Substitutions in a nanobody designed against AlpA

The target is the phage transcriptional regulator AlpA from Methylocella, possibly a single domain of it: MSSPSAKTIAPLLDEVAVAALLGVSRACLRQWRVKGGGPEYVSVGRCVRYRESGVEAWLDARTRASTSQELRQ

The starting nanobody, numbered sequentially along its chain, is: QVQLQESGGGTVQPGGSLKLSCSAAPELFKALANVGWFRQAPGQEREFVAGINLDRDTTYYADSVKGRFTISRDNAMNAVYLQMNSVKAEDTAVYYCAASFEDKFSRSPEKYDYWGQGTQVTVSS

All structures and binding effects here come from computation, and none has been measured.

What does A33->I do in the nanobody's CDR1, where the alanine only grazes the target's R30?

Result: The variant is predicted to be damaging, and it has no reliable binding pose. A larger, branched side chain may not fit here. The starting design remains the running best.

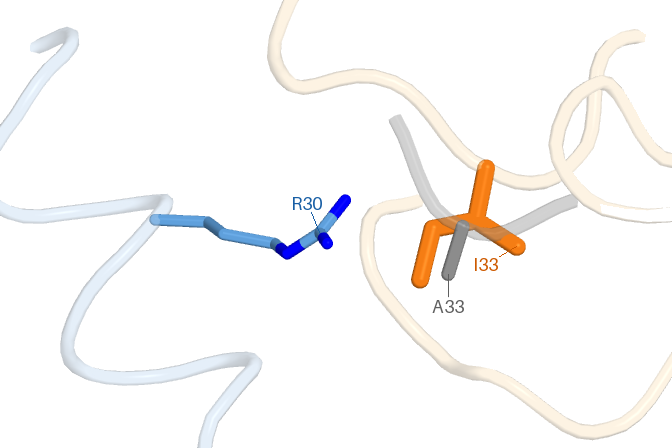
A33->I beside the target's R30, with the old side chain in gray, the new one in orange and target residues in blue. Dashes in these pictures mark polar contacts in a single prediction; a bond that most other predictions lack is treated as absent in the text.

What if D55->S in CDR2 is combined with F101->I in CDR3? The aspartate forms a salt bridge with the target's R30, and the phenylalanine lies against the target's helical residues A27, R30, Q31 and V34.

Result: The variant scores below the running best and cannot be placed with confidence. Losing the charge pair or the broad aromatic surface could each explain this, and their effects cannot be separated.

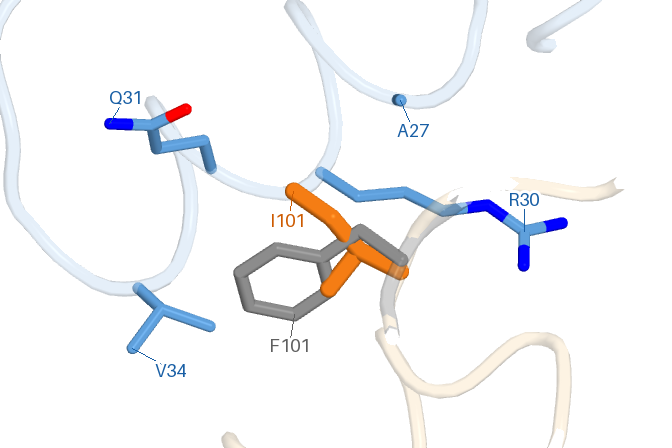
F101->I with the target's A27, R30, Q31 and V34, the variant laid onto the earlier design's pose.

The nanobody's L28, in CDR1, just brushes the target's V34. How does L28->Y fare?

Result: It is predicted to be damaging, with no dependable pose. Tyrosine's long, rigid side chain may be a poor shape for the space beside this small valine.

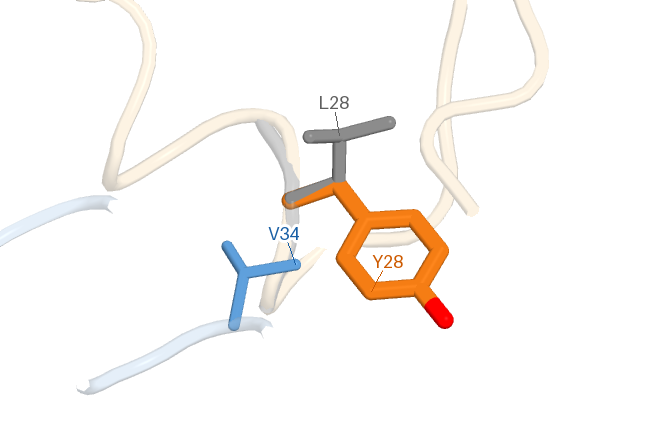
L28->Y near the target's V34.

What about E27->Y and A31->W together in CDR1? The glutamate has only marginal contact with the target's V34, while the alanine rests against the target's R30 and hydrogen-bonds to it through the backbone.

Result: The pair scores below the running best, and its placement is uncertain. Tryptophan may crowd a spot where alanine already reaches the target, though the tyrosine could also be responsible.

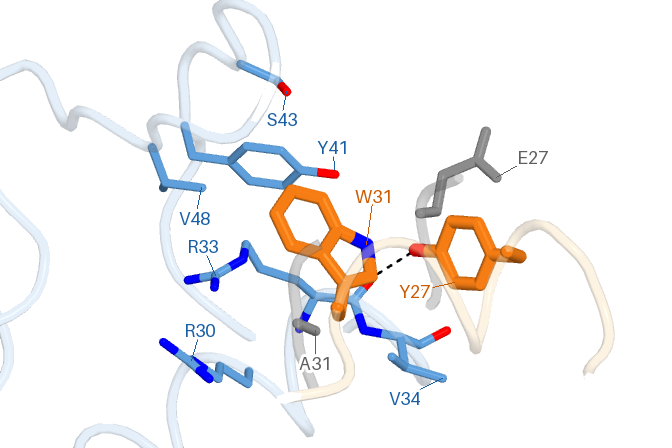
E27->Y and A31->W with the target's R30, R33, V34, Y41, S43 and V48.

In CDR1, the nanobody's L32 makes a backbone hydrogen bond to the target's R30. What follows from L32->K?

Result: The substitution is predicted to be damaging, and no convincing pose emerges. Lysine brings positive charge toward a surface rich in arginine, so repulsion is a plausible cause.

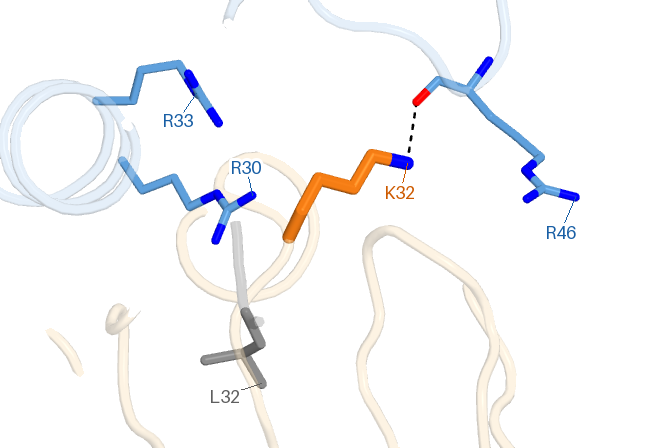
L32->K with the target's R30, R33 and R46.

How does L32->W compare, at the same leucine with its backbone bond to the target's R30?

Result: This one is predicted to be tolerated, scoring about level with the running best, and it is not carried forward. W32 keeps the bond and adds another to R46, in a target loop. The nanobody's F29, L54 and D55 also engage R46, while its A31 stops resting against the target's R30. These changes may offset one another, and bulk alone seems acceptable at position 32.

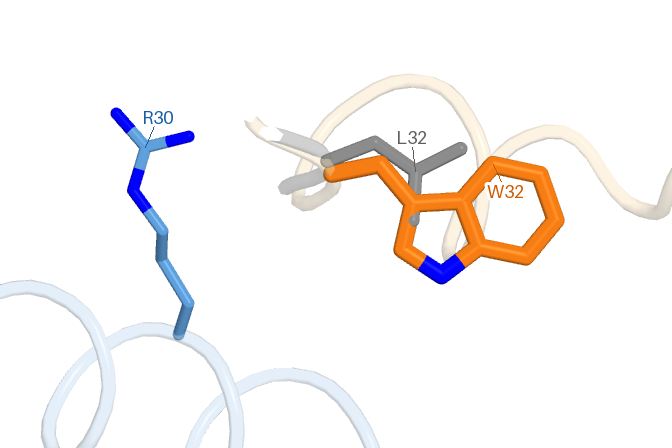
L32->W beside the target's R30.

Suppose A31->Y and L32->Y are made together. Both original residues hydrogen-bond to the target's R30 through the backbone, and the alanine also sits against it. What happens?

Result: The variant scores below the running best, without a trustworthy pose. Since position 32 accepts tryptophan, crowding at 31 is the likelier explanation, although neither tyrosine is tested alone.

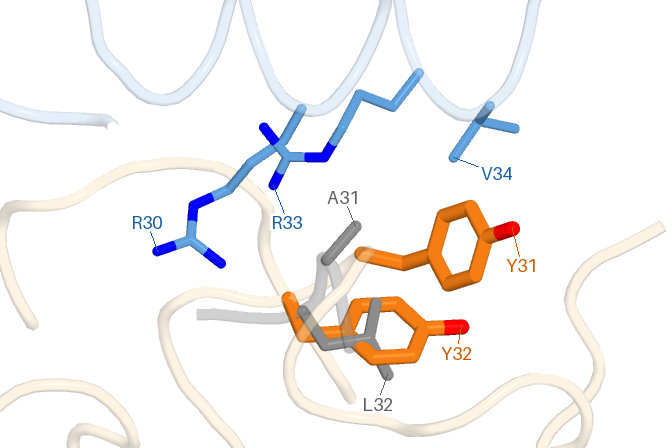
A31->Y and L32->Y with the target's R30, R33 and V34.

The nanobody's D103, in CDR3, has no consistent contact with the target. What comes of D103->E?

Result: The substitution is predicted to be advantageous, and the variant becomes the running best. E103 lies against the target's helical R26 and forms a salt bridge with it. Glutamate has the same charge as aspartate but is one methylene group longer, which probably brings the arginine within reach.

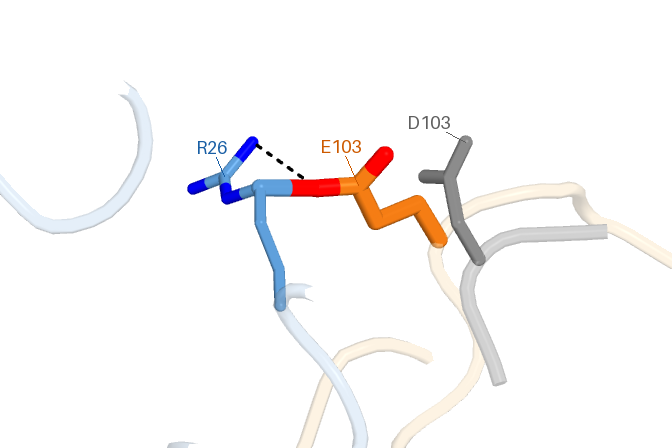
D103->E with the target's R26.

What is the effect of K30->R in CDR1 along with D55->G in CDR2? The lysine makes glancing contact with the target's S43, and the aspartate pairs with the target's R30.

Result: The variant scores far below the running best, and its pose is unreliable. Glycine removes the salt-bridging group and may loosen the loop, while arginine keeps a positive charge facing a positive surface. Either could contribute.

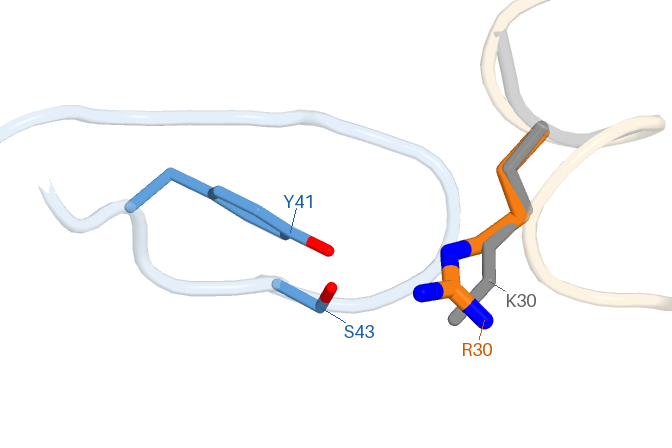
K30->R with the target's Y41 and S43, the variant laid onto the earlier design's pose.

And K30->N alone, replacing that same lysine at the edge of the target's S43?

Result: It is predicted to be strongly advantageous, and it joins E103 in the new running best. N30 settles against the target's G45 and R46, with hydrogen bonds to the backbone of G45 and, through a backbone group, to R46. The nanobody's F29 and L32 gain backbone bonds to R46, and its L54 meets that arginine as framework N75 leaves it. A short, neutral, polar residue probably lets CDR1 approach this loop more closely than lysine does.

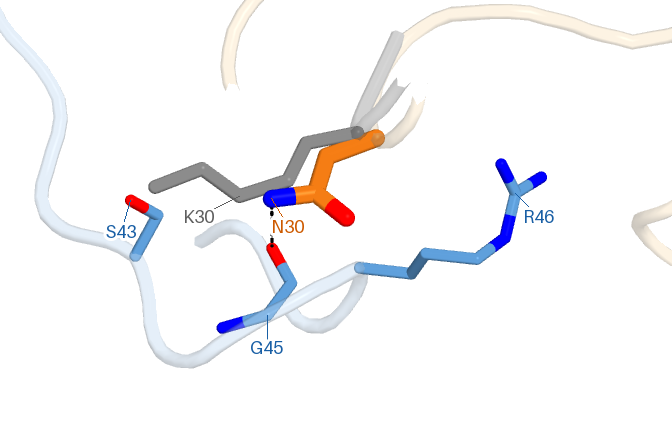
K30->N with the target's S43, G45 and R46.

What happens with N30->L plus A31->N? The existing asparagine contacts and hydrogen-bonds to the target's G45 and R46, and the alanine touches the target's R30 and shares a backbone bond with it.

Result: The pair scores below the running best. N31 keeps the alanine's contacts, reaches the target's R33 and V34, and hydrogen-bonds to R33. L30, however, retains only contact with R46, and the nanobody's F29, L32 and L54 lose their links to that arginine as N75 returns to it. The weaker hold on the loop may outweigh the gains on the helix, though neither substitution is isolated.

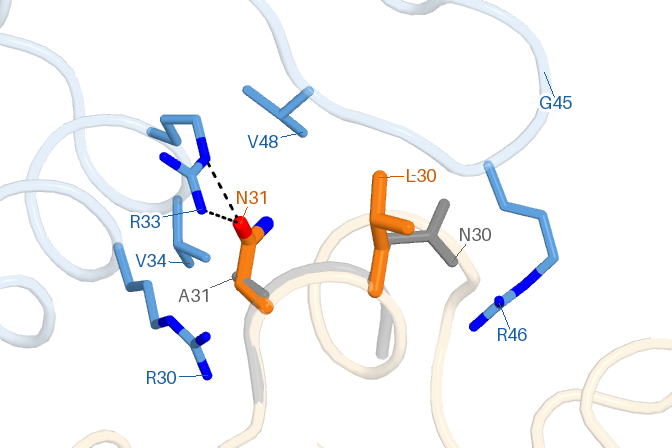
N30->L and A31->N with the target's R30, R33, V34, G45, R46 and V48.

The nanobody's F29 and L32, both in CDR1, each have a backbone hydrogen bond to the target's R46. How do F29->Y and L32->V fare together?

Result: The variant scores above the running best and takes its place, so both substitutions are carried forward. Both positions keep their bonds, and Y29 now also lies against R46, although the nanobody's N30 loses its backbone bond to that residue. An aromatic ring can pair well with arginine's flat guanidinium group, but the valine may share the credit.

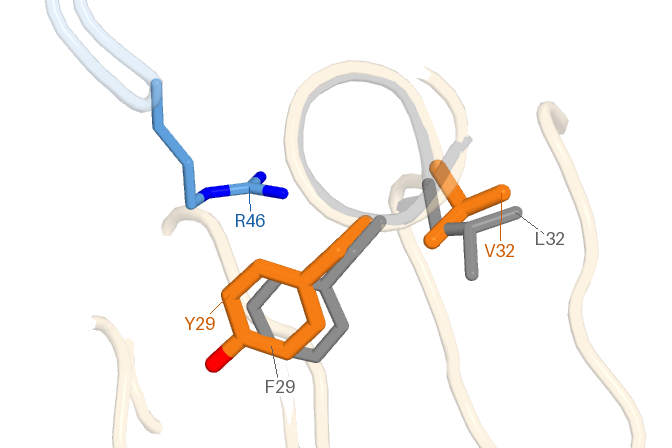
F29->Y and L32->V with the target's R46.

With the nanobody's Y29 both touching the target's R46 and bonded to it through the backbone, what does Y29->L do?

Result: It is predicted to be strongly damaging. The backbone bond survives, but neither L29 nor the neighboring N30 rests against R46. This suggests that the aromatic ring supports the fit around the arginine in a way that leucine cannot.

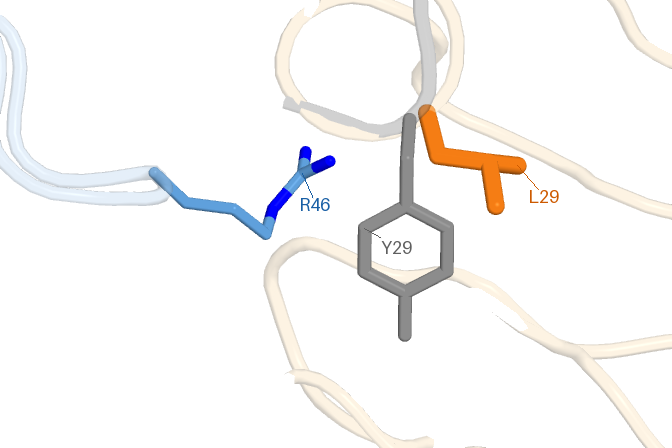
Y29->L beside the target's R46.

In the running best, the nanobody's L28 sits against the target's V34. What is the outcome of L28->N?

Result: The variant scores far below the running best. N28 hardly reaches V34. Asparagine is close to leucine in size, so its polar amide is probably a poor partner for the hydrophobic valine.

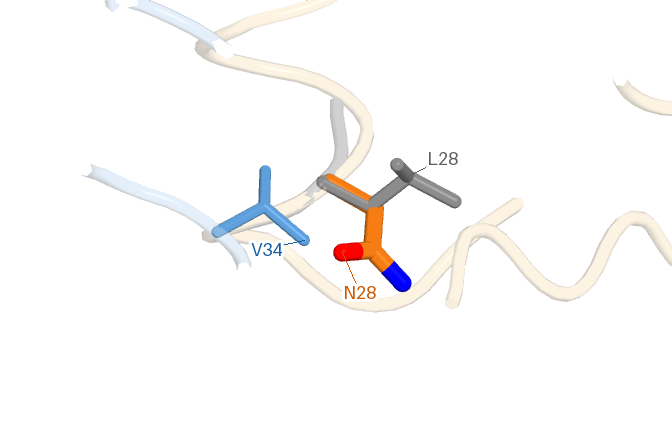
L28->N near the target's V34.

What about Y29->E, which puts an acid where the tyrosine contacts the target's R46 and shares a backbone bond with it?

Result: This substitution is predicted to be strongly damaging. E29 finds no lasting contact. The nanobody's N30 shifts from the target's G45 toward R33 and V48, and its V32 and L54 lose their links to R46. Opposite charge apparently cannot replace the ring's role in seating the loop.

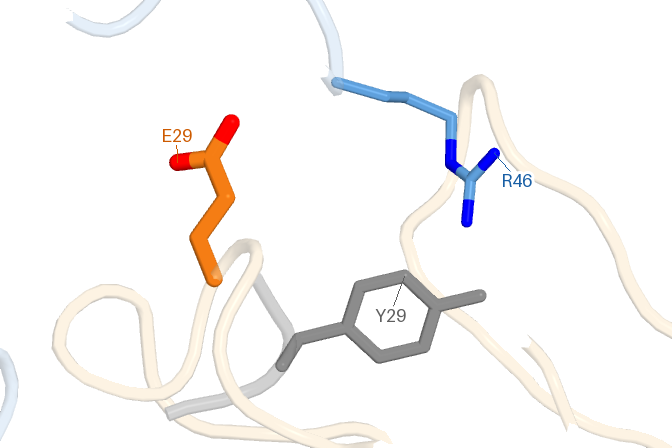
Y29->E with the target's R46.

The nanobody's D55 now forms salt bridges with the target's R30 and R46. How does D55->E fare?

Result: It scores below the running best. E55 pairs with the target's R26 and R30 but gives up R46, and both it and the nanobody's E103 come close to the target's negatively charged E15. A backbone bond to the target's R30 is gained at the nanobody's F101 and lost at A31. The extra length that suits position 103 seems to misplace the charge here.

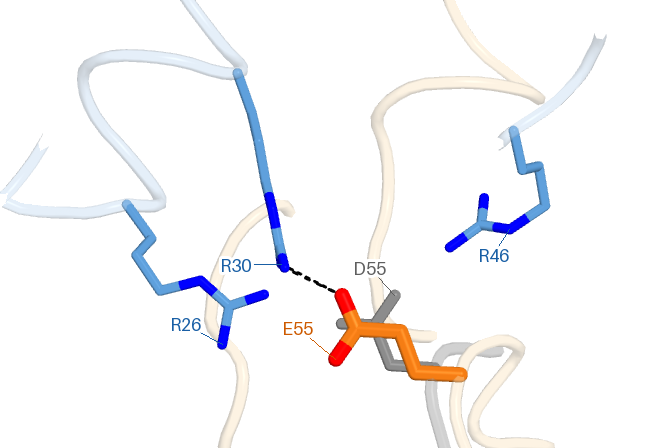
D55->E with the target's R26, R30 and R46.

What does L28->V do to the nanobody's leucine that leans on the target's V34?

Result: It is predicted to be tolerated, scoring about the same as the running best, which stays unchanged. V28 makes only faint contact with V34, much as asparagine does, so contacts alone do not explain their different outcomes. A modest aliphatic side chain may matter more than close packing.

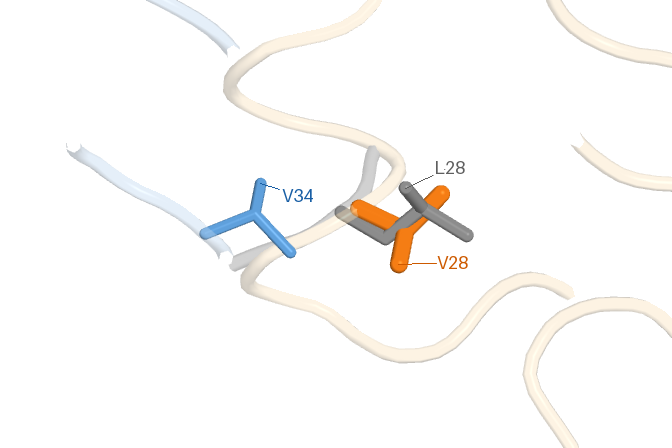
L28->V near the target's V34.

In CDR2, the nanobody's L54 lies against the target's R46. What follows from L54->D?

Result: The variant scores far below the running best. D54 forms no salt bridge and only skims the target's R30. The nanobody's Y29 loses its hold on R46 and its N30 leaves G45, while N75 returns to R46. Leucine's nonpolar surface probably helps position the arginine for CDR1.

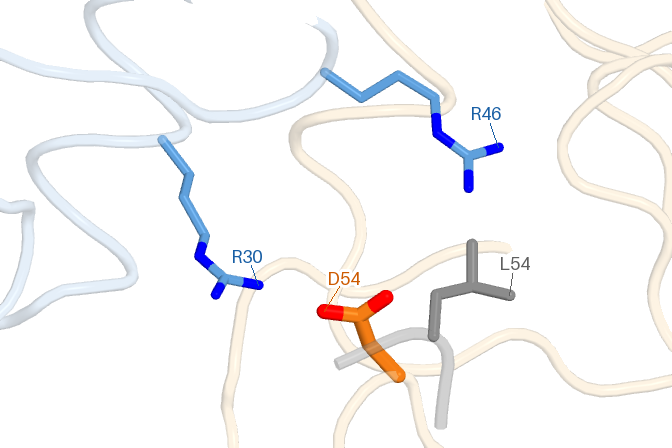
L54->D with the target's R30 and R46.

The overall best design carries F29->Y, K30->N, L32->V and D103->E. It scores far above the start and has a confidently predicted interface. Its sequence is: QVQLQESGGGTVQPGGSLKLSCSAAPELYNAVANVGWFRQAPGQEREFVAGINLDRDTTYYADSVKGRFTISRDNAMNAVYLQMNSVKAEDTAVYYCAASFEEKFSRSPEKYDYWGQGTQVTVSS

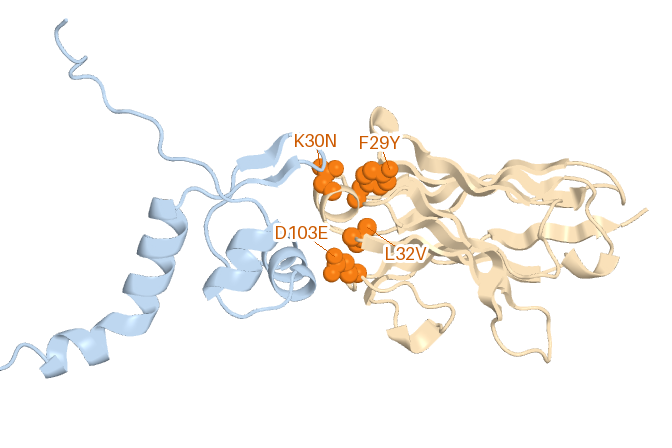
The whole final complex, with the target in pale blue, the nanobody in pale orange and the side chains that differ from the start as orange spheres.

What does this target want from a binder? The predictions favor gripping both its helical face, from R26 to V34, and its loop at G45 and R46. At the loop, they favor an aromatic residue at nanobody position 29, a short, neutral, polar asparagine at 30 and a nonpolar leucine at 54. Position 32 bonds through its backbone and accepts several uncharged, hydrophobic side chains.

Along the helix, they favor leucine or valine at nanobody position 28, beside the target's V34, which framework V2 also contacts. A31 and F101 are worth keeping against the target's R30, though both are changed only in paired substitutions. Acids need the appropriate reach: glutamate at 103 for the target's R26, and aspartate at 55 for its R30 and R46.

The predictions argue against lysine at nanobody positions 30 and 32, asparagine or tyrosine at 28, isoleucine at 33 and, less certainly, large rings at 31. Above all, they argue against adding acids merely because an arginine is near: at 29 and 54, the target's R46 is better served by side chains that lie against it.